Side-chain choices for a minibinder against an opioid growth factor receptor-related protein

The problem at this site is how to cover a largely hydrophobic surface, edged with polar and charged groups, without crowding it. The target is an opioid growth factor receptor-related protein from Alphaproteobacteria, possibly a single domain of it, and the binder is a helical minibinder of 93 residues. All structures and outcomes here are computed predictions, not measurements.

Target sequence: MENTHDFIQWLFPLTEPSSAVPESPVLTEDEATAICDSVMAQCTLAAATDRIAAFYRNNDHWLKAADHNHLRITRIIRALRRLRGDEEAEAFRAAILAKVTTTGAPVGLRSRGYWMTA

Starting binder: SKGMENLRKDAYDLLIDLRDYFVKPEPSKKDRKDIIKALEKVDKKIKENVAPKLAKELTKYVEAIISQVKNGRPLTLLHFIWAATVYFILLLL

A model of the two together, with the target as the first chain:
Amino acid sequence: MENTHDFIQWLFPLTEPSSAVPESPVLTEDEATAICDSVMAQCTLAAATDRIAAFYRNNDHWLKAADHNHLRITRIIRALRRLRGDEEAEAFRAAILAKVTTTGAPVGLRSRGYWMTA
Amino acid sequence: SKGMENLRKDAYDLLIDLRDYFVKPEPSKKDRKDIIKALEKVDKKIKENVAPKLAKELTKYVEAIISQVKNGRPLTLLHFIWAATVYFILLLL
Repeated sequence: MENTHDFIQWLFPLTEPSSAVPESPVLTEDEATAICDSVMAQCTLAAATDRIAAFYRNNDHWLKAADHNHLRITRIIRALRRLRGDEEAEAFRAAILAKVTTTGAPVGLRSRGYWMTA
Repeated sequence: SKGMENLRKDAYDLLIDLRDYFVKPEPSKKDRKDIIKALEKVDKKIKENVAPKLAKELTKYVEAIISQVKNGRPLTLLHFIWAATVYFILLLL
């Protein structure tokens, strides 16, 4: 079901290991700097962000009180903030919140709190 | 074109293969041979199907990844981003 997304989420690494996705790559500070300074990497991350945002826009299975995608979304917001910038992170978060709001989904307060502080 | 469609498919499959290779803590000699073969297949098809100036830029990334594997060096996340860049550019063509 999420085969296309198996590699895309790997484009949103953090410098910390993930207990929720333990096989996720861990970003070094040198890699983060290289990604920030690379126009090519920035374009790639923008394209990947568009695809993962479309995935969440077009699917409803994650619109529950708790779901593993909620931590994945938090991770994507944090990675965007580190690798692209505040505006890009806030735009993705806004798209996620818009979907939750328009559907009235029962997403738990803990997940929403993590998204708002990511 | 059919050539471009096949190239896009192979580039997507390469990303899946690179992901699977990347999660292996100690890739075998066979694993390295297989991923090099997948990389070389995409490299060749870029040269055959993409305009020469752009093909030169795209193959630079693919060939750098091939070099890393051939030299027994581990791939990094930036290498995966390079391969993803090639794929996303091919989608625009």

At the start, Y12, L15, R19, F22 and V23 on binder helix 1 gather around target F7 and W10. Binder helix 4 supplies most of the remaining interface, running from L77 beside target E31, through F80, I81 and T85, to F88 beside target R51. Each variant is compared with the working design, meaning the best sequence so far.

1. The modeled complex suggests that T85W loosens binding. Binder T85, on helix 4, rests against target M40 and hydrogen-bonds to target T44. With tryptophan, no reliable pose emerges, so it is only an inference that the indole is too large for the space. T85 stays.

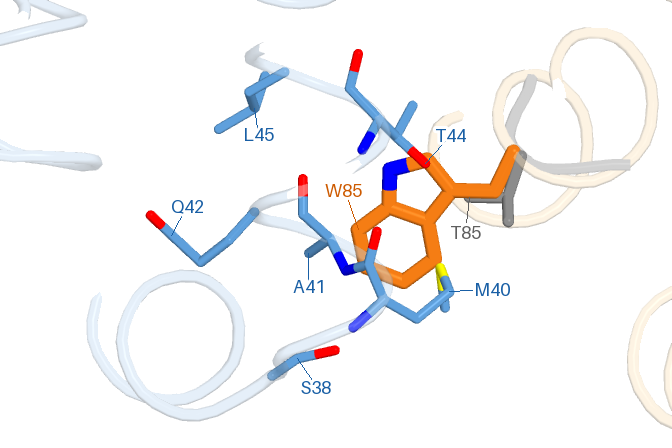
T85W laid onto the earlier design's pose, with the old side chain in gray, the new one in orange and target residues, including M40, A41 and T44, in blue. Only one of the repeated predictions is pictured each time, with dashes for its possible hydrogen bonds; only those that persist from model to model count as bonds in the text.

2. The calculations indicate that F88I disfavors complex formation. The binder's phenyl ring, late in helix 4, lies against target F7, T44, A47, A48 and R51. The isoleucine variant cannot be placed with confidence, but a shorter, branched side chain plausibly fails to span that patch. The mutation is dropped.

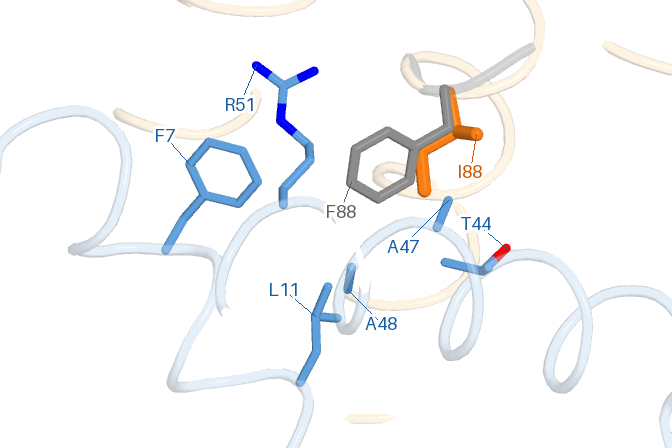
F88I laid onto the earlier design's pose, near target F7, T44, A48 and R51.

3. For F88Y, the predicted result is a gain in binding. Tyrosine keeps a ring against target T44, A48 and R51 and adds a hydrogen bond to target T4. Binder Y12 also gains a hydrogen bond to target D6, while some packing is lost elsewhere. The new polar contacts may explain the gain, and F88Y enters the working design.

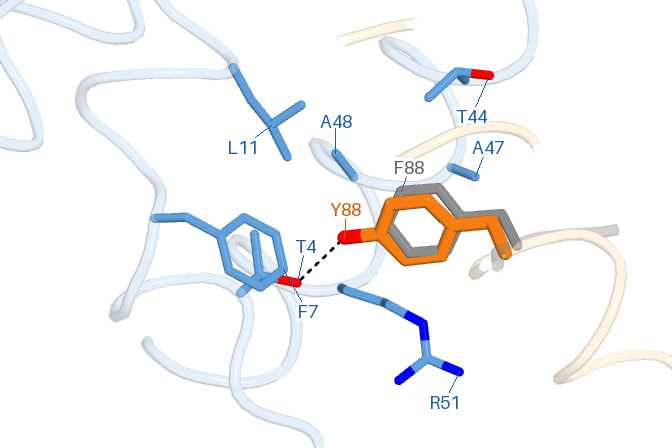
F88Y with target T4, T44, A48 and R51.

4. Predicted affinity after L91E falls sharply. Binder L91, near the end of helix 4, only grazes target R51, whereas glutamate forms a salt bridge with it. However, binder L77 loses its backbone hydrogen bond to target E31, and binder F80 loses contact with target L11. A peripheral salt bridge probably cannot pay for poorer seating of the helix, so L91 is retained.

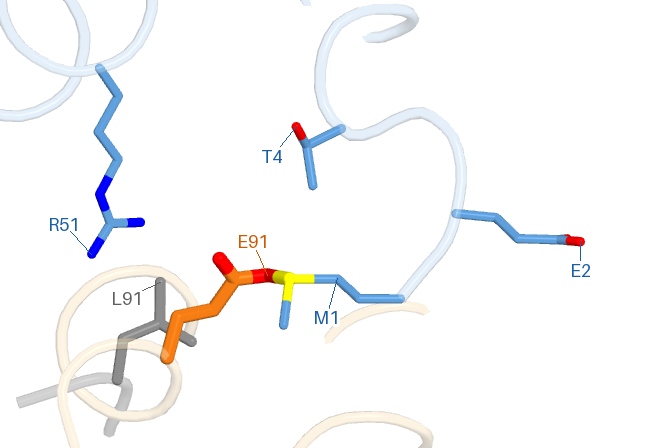
L91E with target M1, E2, T4 and R51.

5. The sequence containing L15F is predicted to bind far more loosely. Leucine on binder helix 1 touches target F7, and the variant yields no trustworthy arrangement of the two chains. A rigid, larger ring may crowd that contact or disturb the binder's own packing. Leucine remains.

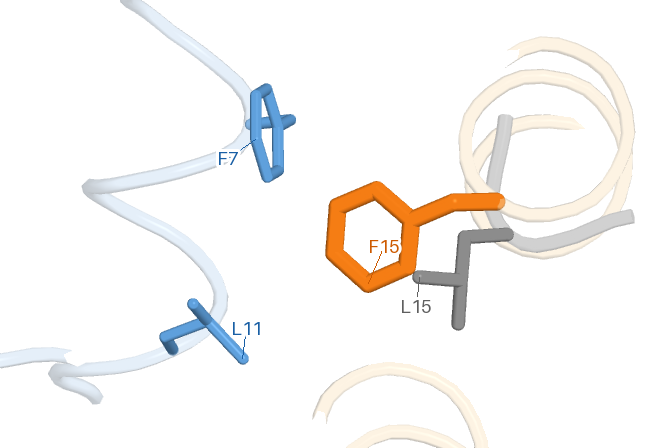
L15F beside target F7 and L11.

6. My read of the prediction for I16K is a gain in affinity. Both side chains reach from helix 1 to target F7, which lysine can contact with its methylenes while leaving its charge in water. Binder R19, L78 and T85 pick up contacts with target F7, I35 and M40, respectively, so the benefit may come from a broader adjustment of the interface. I16K is carried forward.

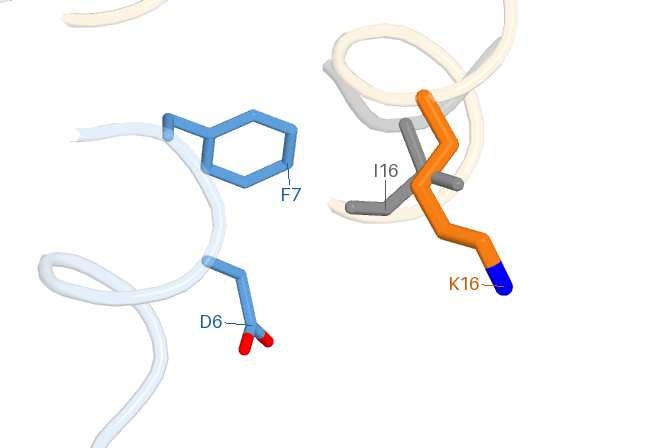
I16K beside target D6 and F7.

7. Modeling suggests that L78M leaves binding about the same. Leucine, early in helix 4, contacts target I35, and methionine extends to target A34 and A41 as well. Meanwhile, binder Y88 loses its hydrogen bond to target T4. These changes may offset each other, and the working design keeps L78.

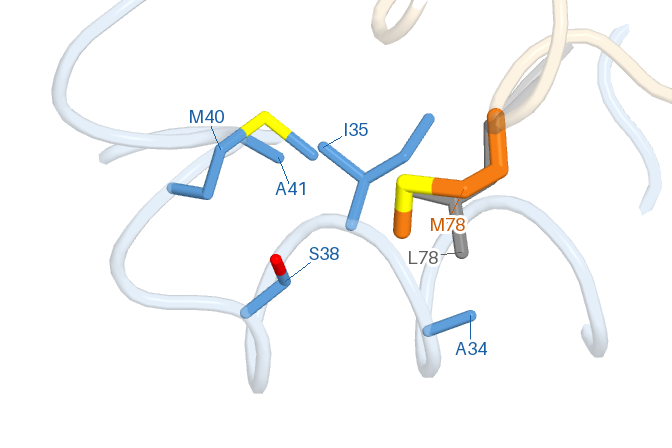
L78M with target A34, I35 and A41.

8. By calculation, Y88I strongly disfavors the complex. It removes the binder ring that lies on target T44, A48 and R51, along with the hydrogen bond to target T4. As with the earlier isoleucine here, no dependable pose results, which points to a need for an aromatic side chain. Y88 stays.

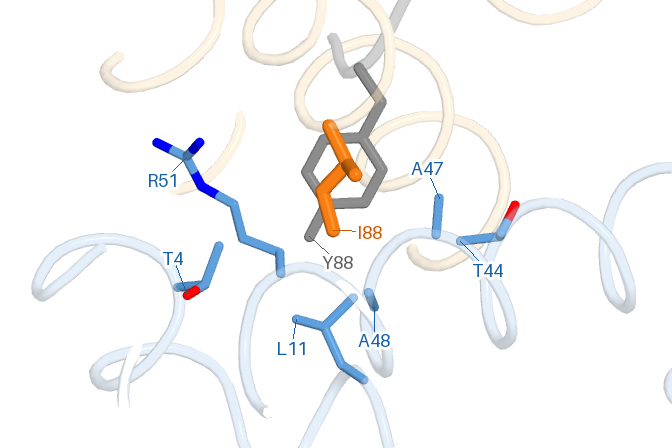
Y88I with target T4, T44, A48 and R51.

9. For T85G, the computed result is a large gain in binding. Glycine gives up the hydrogen bond to target T44 and hardly reaches either that residue or target M40. Nearby, binder W82 now hydrogen-bonds to target S38 and leans on target M40, while binder L78 reaches target A34. Removing the side chain probably lets helix 4 settle more snugly, enough to outweigh glycine's usual cost in a helix. T85G joins the working design.

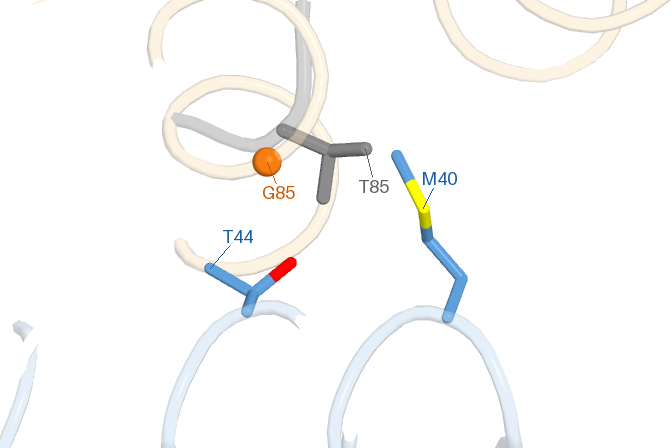
T85G facing target M40 and T44.

10. Predicted affinity is maintained after W82E. On helix 4, glutamate reproduces both the hydrogen bond to target S38 and the contact with target M40. The indole itself therefore seems dispensable when another side chain does the same jobs. With no clear gain, W82 remains.

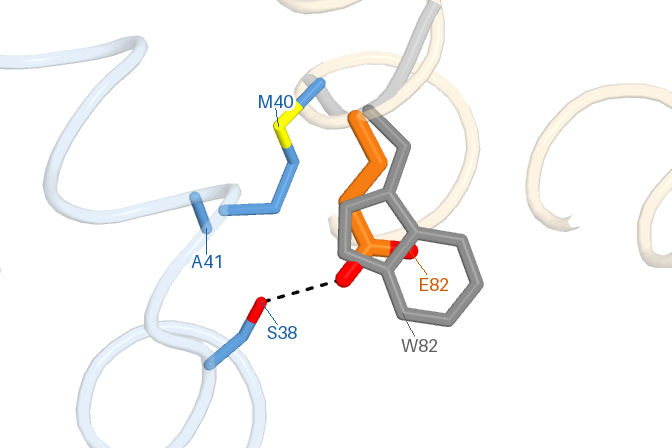
W82E with target S38, M40 and A41.

11. The sequence containing F80Y is expected to bind about as tightly as the working design. Binder F80, on helix 4, sits among target F7, W10 and L11, and tyrosine keeps the latter two contacts. Small gains and losses elsewhere appear to balance, so the hydroxyl looks tolerated but is not adopted.

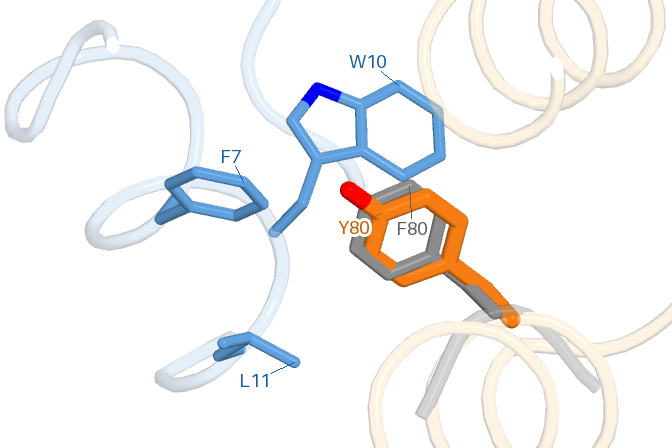
F80Y among target F7, W10 and L11.

12. I read the prediction for F80R as a loss in affinity. Arginine holds on to target W10 but not target F7 or L11, and binder Y12 and R19 lose their hydrogen bonds to target D6. A charged group is probably a poor substitute for a ring in this hydrophobic cluster. F80 is kept.

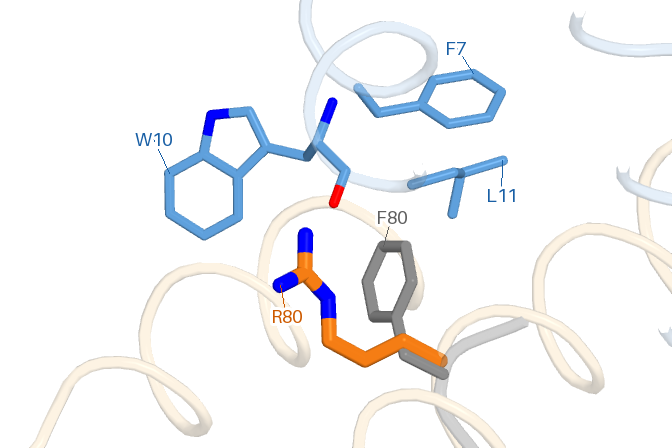
F80R among target F7, W10 and L11.

13. The modeled complex suggests that Y88F makes no real difference to binding. Either ring covers target T44, A48 and R51. In the current working design, tyrosine no longer hydrogen-bonds to target T4, which may be why its earlier advantage has gone. Y88 is left in place.

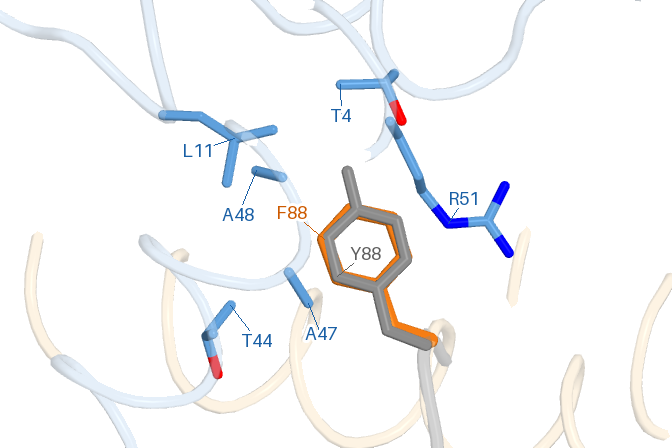
Y88F with target T44, A47, A48 and R51.

14. The calculations indicate that G85M disfavors binding. Methionine makes fuller contact with target M40 and T44, but binder L78 loses target A34 and I35, and binder W82 loses its hydrogen bond to target S38. This fits the idea that bulk at position 85 props helix 4 away from the target, as inferred for threonine. Glycine stays.

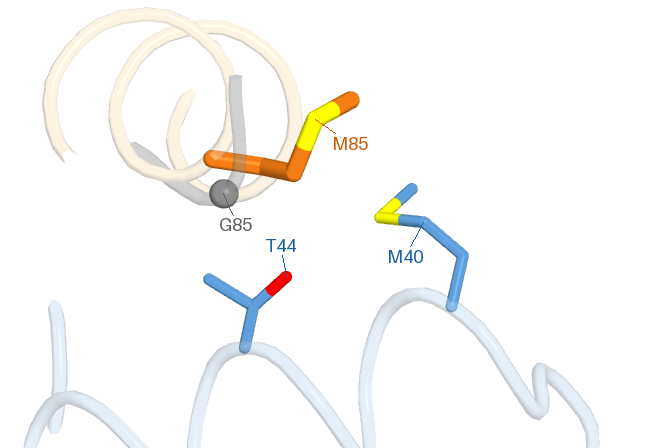
G85M facing target M40 and T44.

15. For I81M, predicted binding is on a par with the working design. Isoleucine on helix 4 already contacts target I35, A41, T44 and L45. Methionine adds target L11 and P13, plus a backbone hydrogen bond to target T44. The contacts do not explain why this brings no gain, and I81 is retained.

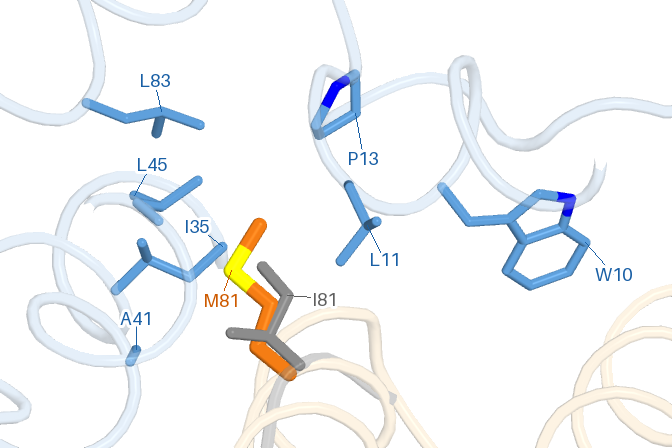
I81M with target L11, P13, I35, A41 and L45.

16. Computed affinity holds steady after I89L. Both isomers touch target M40 from helix 4, suggesting that this contact is insensitive to where the side chain branches. I89 remains.

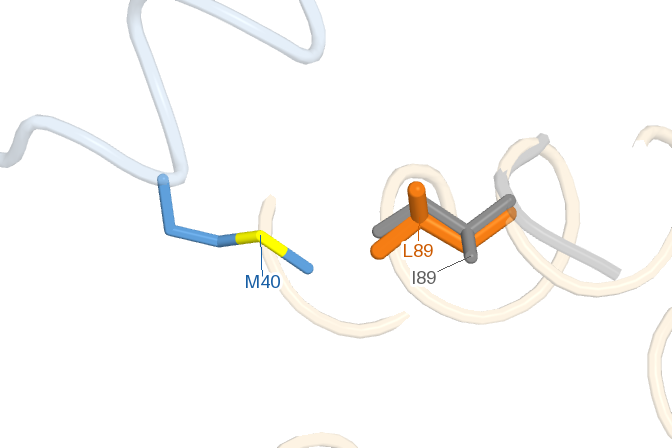
I89L beside target M40.

The best design overall is I16K/T85G/F88Y. It is predicted to bind far better than the start, and its interface is modeled with confidence.

Final binder: SKGMENLRKDAYDLLKDLRDYFVKPEPSKKDRKDIIKALEKVDKKIKENVAPKLAKELTKYVEAIISQVKNGRPLTLLHFIWAAGVYYILLLL

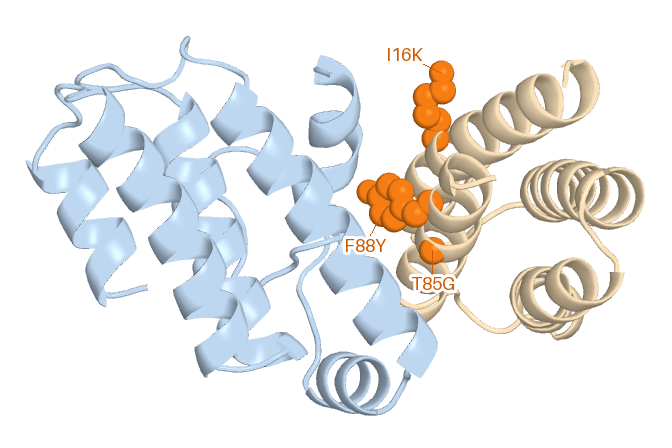
The whole final complex, with the target in pale blue, the binder in pale orange and the I16K/T85G/F88Y positions as orange spheres.

The predictions favor a binder that surrounds target F7 and W10 with helix 1 and lays helix 4 closely along the neighboring hydrophobic surface. On binder helix 4, that means nonpolar side chains at 77, 78, 81 and 89, phenylalanine or tyrosine at 80 and 88, and glycine at 85. Binder position 82 accepts tryptophan or glutamate, both of which hydrogen-bond to target S38. On binder helix 1, leucine at 15 and lysine at 16 are favored against target F7, with binder Y12 and R19 hydrogen-bonding to target D6.

The same predictions argue against bulk at binder position 85, phenylalanine at 15, isoleucine at 88, arginine at 80 and glutamate at 91. An added local contact is not enough by itself: the models appear to reward side chains that let the rest of the interface stay seated.